# Reshaping a minibinder interface, swap by swap

The target is a tetracyclin repressor-like C-terminal domain-containing protein from the Telluria group.

Target sequence: MNPDKLMIPLTQVLTRHREQILPMLGGKANGNARALLGNDAAMRTLATYSYALLPGLVRLTLKEPVFVDFVMTHRDQILERLLVQ

Starting binder sequence: MKKEFTKEEVIEEFIKSHVKFTDKVISKTEKKGGKLSDKTVAIIIIVNSILDLALEMILEKFFD

In silico complex, binder last:
Amino acid sequence: MNPDKLMIPLTQVLTRHREQILPMLGGKANGNARALLGNDAAMRTLATYSYALLPGLVRLTLKEPVFVDFVMTHRDQILERLLVQ
Amino acid sequence: MKKEFTKEEVIEEFIKSHVKFTDKVISKTEKKGGKLSDKTVAIIIIVNSILDLALEMILEKFFD
């Protein structure tokens, strides 16, 4: 329960909704996440959607095309974090 | 945001974004009387992981 460091916001969400999410971790949800990460069109869509979720001040300094390309470039890191979780 | 926000405040804003998105998705599913599908959980995880990466980048660029 000790969310440490900079990487913990996902842990906060998992803890908040643990009854709905935790039973599904490590199963088909992980396989579906891997399939999405391998789909360029799906990932661009999710990155664009996620951009709208960024805090407003961040969006002033980080433009949508730059953010989407960042996500596409770093999706290997997302996959690694999901599989280790 | 950088000039007036501490590291902790930026992290909190990202947590709010994570929670708001996830609450919205789960709330909509529960109102329909359904259960979360494996695909919906995958989307929740991926979107929140994208926000974690964005947080990482912002903190590294502006606070590191």

All structures and binding outcomes here are computed predictions, not measurements.

## The binder's two helices and N-terminal loop

Step 1 makes the swap His18Gln in the binder's first helix, and predicted affinity turns out higher. Both side chains rest against target Pro9, so the contacts do not explain the gain. This design becomes the reference, the best so far, on which new swaps are made and against which they are judged.

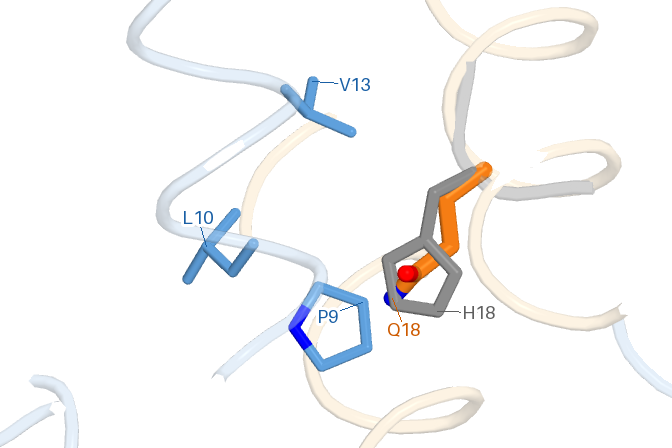
His18Gln beside target Pro9, Leu10 and Val13, with the old side chain gray, the new one orange and target residues blue. In every panel, a dashed line is a polar contact in that particular model; the description keeps to bonds found in a majority of the models.

As a result of Lys2Leu, Lys24Arg, Lys39Asp and Ile46Val in step 2, predicted affinity increases. In the N-terminal loop, Leu2 reaches target Leu57 and Thr61, where lysine had no steady partner. In the second helix, Asp39 turns a glancing contact with target Asn32 into a hydrogen bond, and Val46 keeps isoleucine's nonpolar neighbors. Position 24 stays off the interface. The new contacts plausibly help, though no swap is isolated. All four join Gln18 in the new reference.

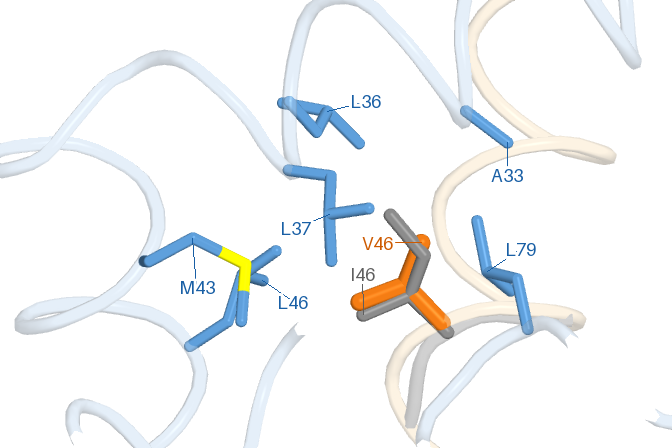
Ile46Val among target Ala33, Leu36, Met43 and Leu46.

Once step 3 introduces Lys7Tyr, Val19Ile, Ile26Thr and Leu51Met, the modelled interaction weakens. Ile19 touches more of the target, but Thr26 gives up target His17, Met51 loses target Ser50, and the binder shifts in its site. Wider contact at one position need not improve the overall fit, and the swaps are dropped.

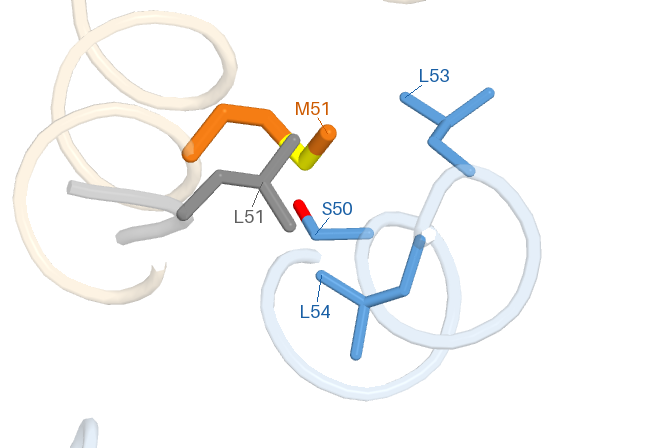
Leu51Met beside target Ser50, Leu53 and Leu54.

## Along the target's stretch from Leu54 to Phe70

Carrying Met57Ala in step 4, the binder is expected to bind about as well as the reference. Methionine in the second helix touches target Leu62 and Phe70, while alanine keeps only the latter. The longer reach appears dispensable, but the reference stays.

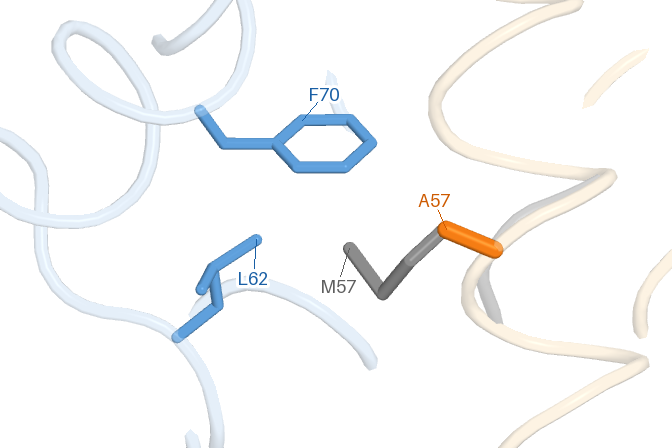
Met57Ala near target Leu62 and Phe70.

Predicted affinity following Glu12Thr, Glu13Arg, Phe14Met and Ala42Val in step 5 turns out lower. Thr12 has no steady partner and Arg13 keeps glutamate's neighbors, but Met14 loses the ring's contact with target Val58. Val42 adds target Ala29, while the nearby hydrogen bond from binder Asp39 to target Asn32 disappears. Either loss could matter, and the set is discarded.

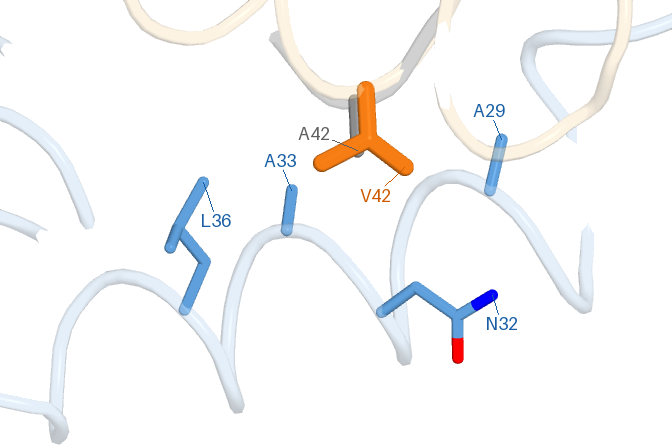
Ala42Val beside target Ala29, Asn32 and Ala33.

As a result of Ile11Lys, Phe14Tyr, Ile15His and Ile50Leu in step 6, predicted affinity falls sharply. Tyr14 keeps its partners, but Lys11 leaves target Met7, and His15 loses target Pro9 while hydrogen bonding to target Gln12. Leu50 trades target Phe67 for Ile78, and binder Asp52 loses its bond to the backbone of target Leu10. Polar groups may suit positions 11 and 15 poorly, though neither is tested alone. The reference stands.

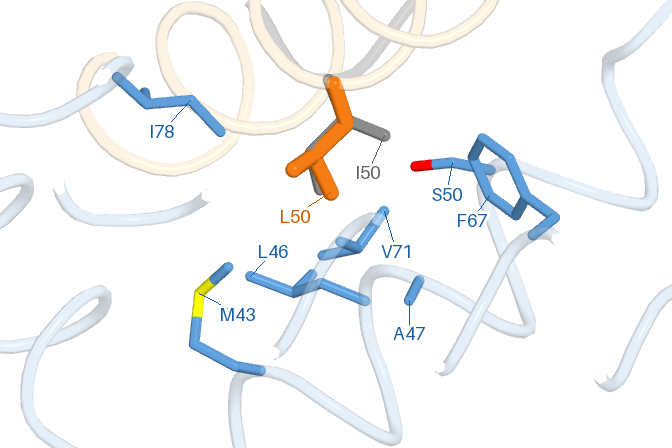
Ile50Leu among target Met43, Leu46, Phe67, Val71 and Ile78.

## Around target His17 and Gln20

Once step 7 brings in Leu2Val, Thr22Lys, Ile43Phe and Leu53Tyr, the modelled interaction weakens greatly. The shorter Val2 only grazes the target, and Lys22 leaves target Val13 and His17 for a hydrogen bond to target Gln20. Phe43 settles against target Leu46 and Tyr49, while Tyr53 bonds to target His74. These additions apparently cannot offset the disturbed fit, and none is kept.

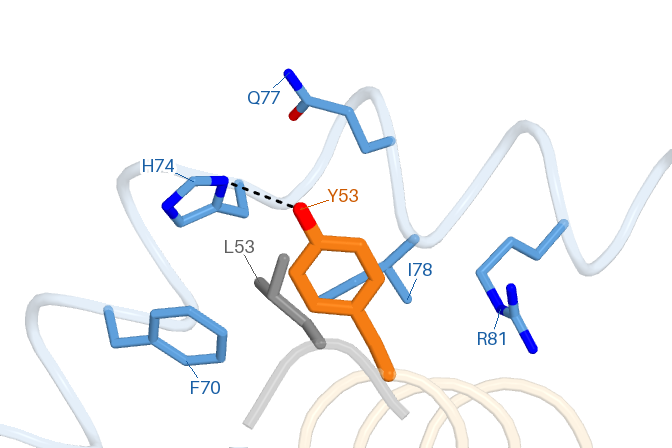
Leu53Tyr beside target Phe70, His74, Gln77, Ile78 and Arg81.

With Lys28Glu in step 8, the binder is predicted to be little different from the reference, which remains. Neither side chain at this first-helix position steadily touches the target, which probably explains why reversing the charge is tolerated.

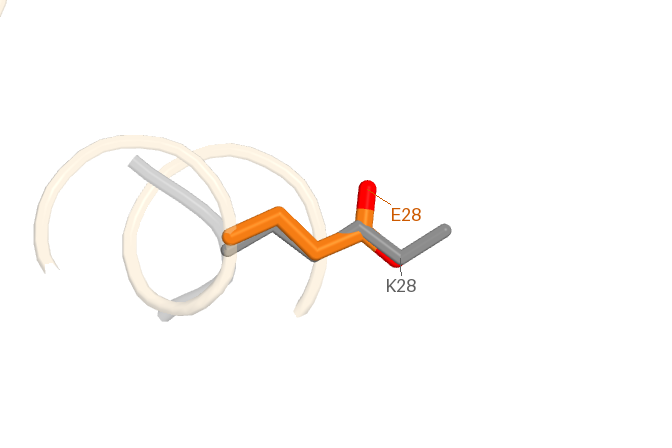
Lys28Glu, with no target residue close enough to draw.

Computed affinity following Ile26Glu, Glu30Asp, Leu36His and Ile43Val in step 9 turns out far lower. Glu26 loses isoleucine's contact with target His17, and His36, in the loop between the binder's helices, no longer lies against target Gln20. Positions 30 and 43 had only faint contacts to begin with. Losing nonpolar side chains at 26 and 36 is a plausible cause, and the swaps are set aside.

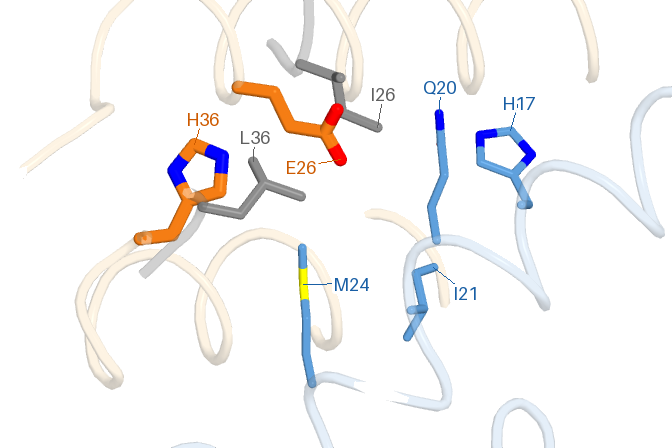
Ile26Glu and Leu36His near target His17, Gln20, Ile21 and Met24.

As a result of Glu8Leu, Thr22Phe, Asp38Gln and Val47Asn in step 10, predicted affinity drops steeply. Leu8 stays clear of the target, and Phe22 keeps threonine's partners. Gln38 hydrogen bonds to the backbone of target Ala29, and Asn47 to target Ser50, yet the first helix loses contacts with target Pro9, Gln12 and Arg16. Bulk at 22 or a polar amide among mostly nonpolar neighbors at 47 may be costly. The reference is unchanged.

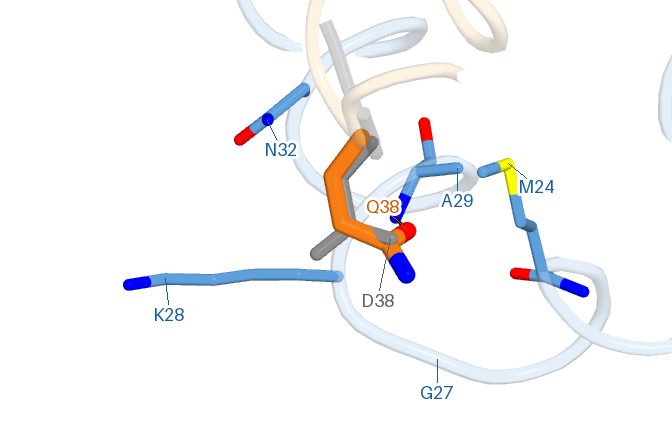
Asp38Gln near target Lys28, Ala29 and Asn32.

## The binder's second helix and its surroundings

Once Glu8Ser, Ala42Leu, Leu53Phe and Met57Leu enter in step 11, the modelled interaction becomes much weaker. Ser8 has no steady partner, Leu42 loses target Ala33, and Phe53 keeps leucine's neighbors. Binder Leu57 loses target Leu62, a loss tolerated in step 4. Suspicion therefore falls more on the added bulk at 42 or 53, and the set is dropped.

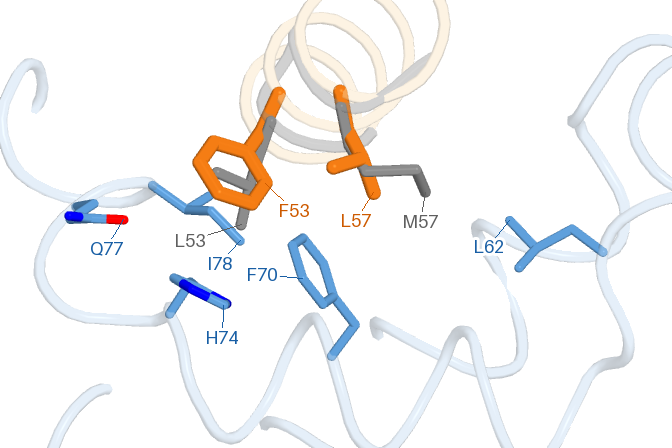
Leu53Phe and Met57Leu beside target Leu62, Phe70, His74, Gln77 and Ile78.

Carrying Leu53Gln alone in step 12, the binder is predicted to bind far more weakly than the reference. Binder Leu53 nestles among target Phe70, His74, Gln77 and Ile78, but with glutamine the binder cannot be placed reliably at all. The two side chains are similar in size, so this patch probably needs a nonpolar partner. Leucine stays.

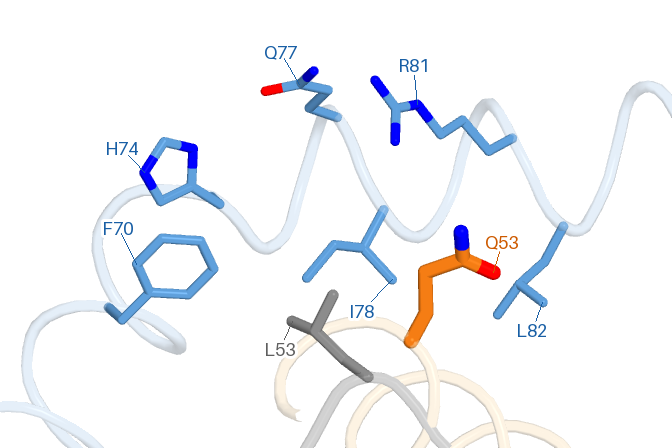
Leu53Gln with target Phe70, His74, Gln77 and Ile78.

Predicted affinity following Lys32Arg in step 13 is essentially unchanged. This swap late in the first helix preserves the charge, and neither residue engages the target. Binder Ser49 loses touch with target Ile78 at no evident cost, and the reference keeps lysine.

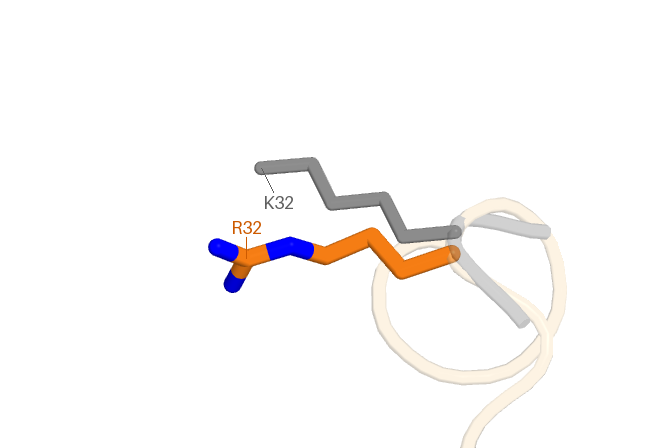
Lys32Arg, with no target residue near enough to be shown.

As a result of Ile15Val, Ile26Phe, Asp52Leu and Leu53Arg in step 14, predicted affinity decreases greatly. No trustworthy bound arrangement emerges, so new contacts cannot be read. Leucine cannot make Asp52's side-chain hydrogen bond to the backbone of target Leu10, and arginine puts a charge where even glutamine fares badly. Both are plausible causes, and all four swaps are rejected.

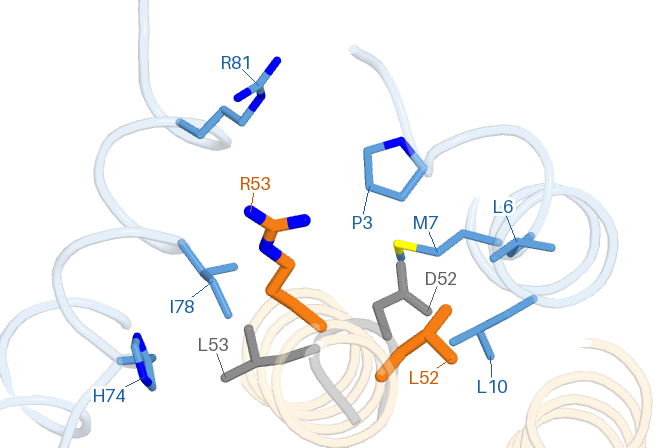
Leu53Arg and Asp52Leu with target Leu10, His74, Ile78 and Arg81.

Once Val41Leu is introduced in step 15, the modelled interaction persists at about the same strength. Leucine meets target Met24 and Ala29 as valine does, while the first helix trades contacts with target Pro9 and Gln12 for target Leu10. The extra carbon seems to fit without benefit, so valine stays.

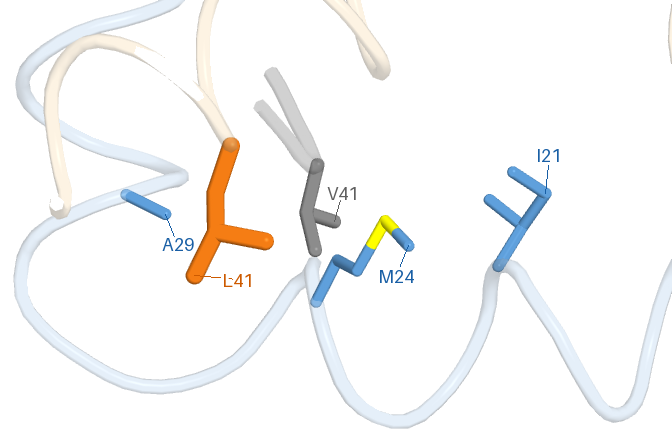
Val41Leu beside target Ile21, Met24 and Ala29.

## The binder's first helix and the target's loops

With Lys7Gly, Glu8Trp, Thr22Gln and Ser49Leu in step 16, binding is expected to be far weaker than in the reference. Gly7 has no steady contact, Trp8 reaches the target's N-terminus, Gln22 bonds to the backbone of target Val13, and Leu49 adds target Leu82. Meanwhile, binder Leu2 lets go of target Leu57 and Thr61. The larger side chains may gain their contacts at the expense of the existing fit, and nothing is carried forward.

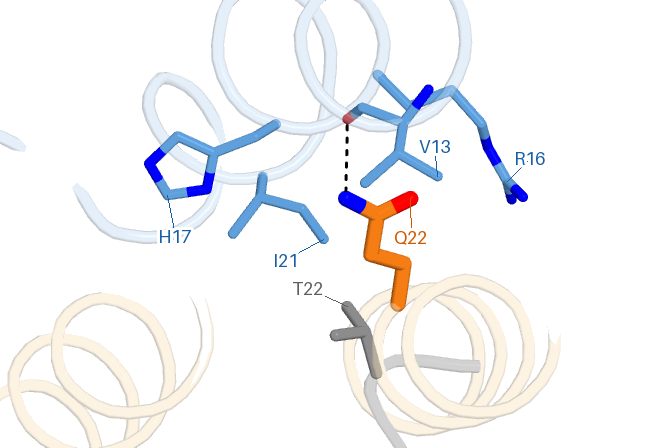
Thr22Gln among target Val13, Arg16, His17 and Ile21.

Computed affinity following Phe14Ser in step 17 turns out lower. The phenyl ring lies against target Leu54, Pro55 and Val58, whereas small, polar serine merely brushes target Ile8, and neighboring contacts rearrange. This lone swap suggests that covering the nonpolar patch matters, and Phe14 is retained.

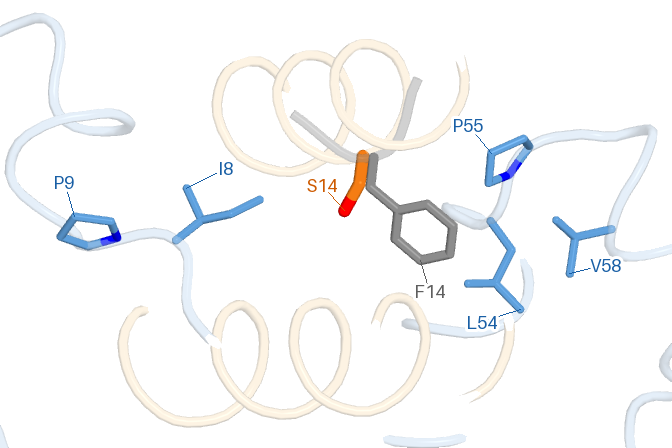
Phe14Ser near target Ile8, Leu54, Pro55 and Val58.

As a result of Leu2Lys, Phe14Tyr, Asp39Lys and Ser49Leu in step 18, predicted affinity declines steeply. The lysines undo two swaps from step 2, removing position 2's contacts and the hydrogen bond to target Asn32. Tyr14 loses target Val58, while Leu49 adds target Arg81 and Leu82. This fits a role for Leu2 and Asp39, but Tyr14 and Leu49 each appear in another poor combination, so the cause remains open. The reference holds.

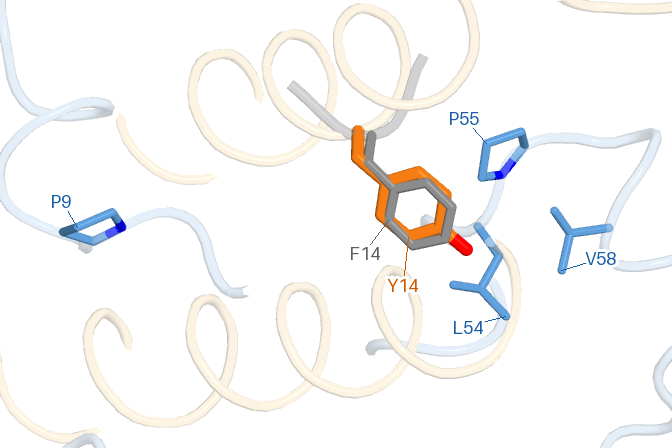
Phe14Tyr beside target Pro9, Leu54, Pro55 and Val58.

## The whole interface

The best design is the one from step 2, carrying Lys2Leu, His18Gln, Lys24Arg, Lys39Asp and Ile46Val. It is predicted to bind far better than the starting binder.

Final sequence: MLKEFTKEEVIEEFIKSQVKFTDRVISKTEKKGGKLSDDTVAIIIVVNSILDLALEMILEKFFD

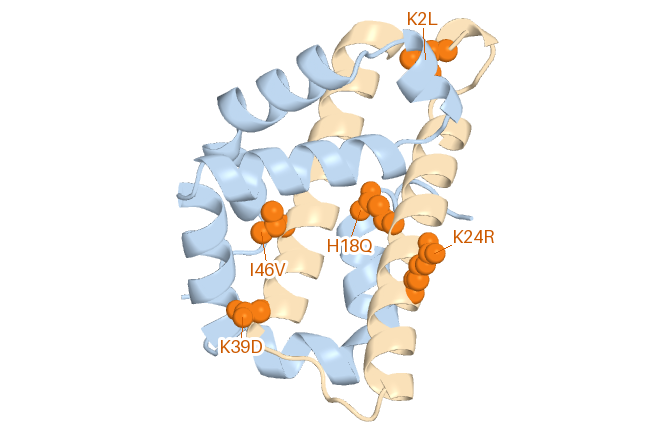
The final complex, with the target pale blue, the binder pale orange and side chains that differ from the start as orange spheres.

The predictions favor a largely nonpolar binding face with closely fitted side chains. The clearest evidence is for leucine at binder position 53, against target Phe70 and Ile78, and phenylalanine at 14, against target Leu54, Pro55 and Val58. Glutamine is preferred to histidine at 18, for reasons the contacts leave unclear.

Grouped swaps give more tentative support to binder Leu2 and Leu36, isoleucines at 11, 15, 26 and 50, and compact residues at 22, 42, 46 and 49. They also favor aspartates at 39 and 52, which hydrogen bond to target Asn32 and the backbone of target Leu10. Salt bridges from binder Asp23 and Glu56 to target Arg16 and Arg81 are present but untested.

The single swaps at binder positions 28, 32, 41 and 57 make little predicted difference. What the predictions discourage is placing polar or charged groups at the nonpolar anchors, and adding bulk or hydrogen bonds at the expense of existing packing.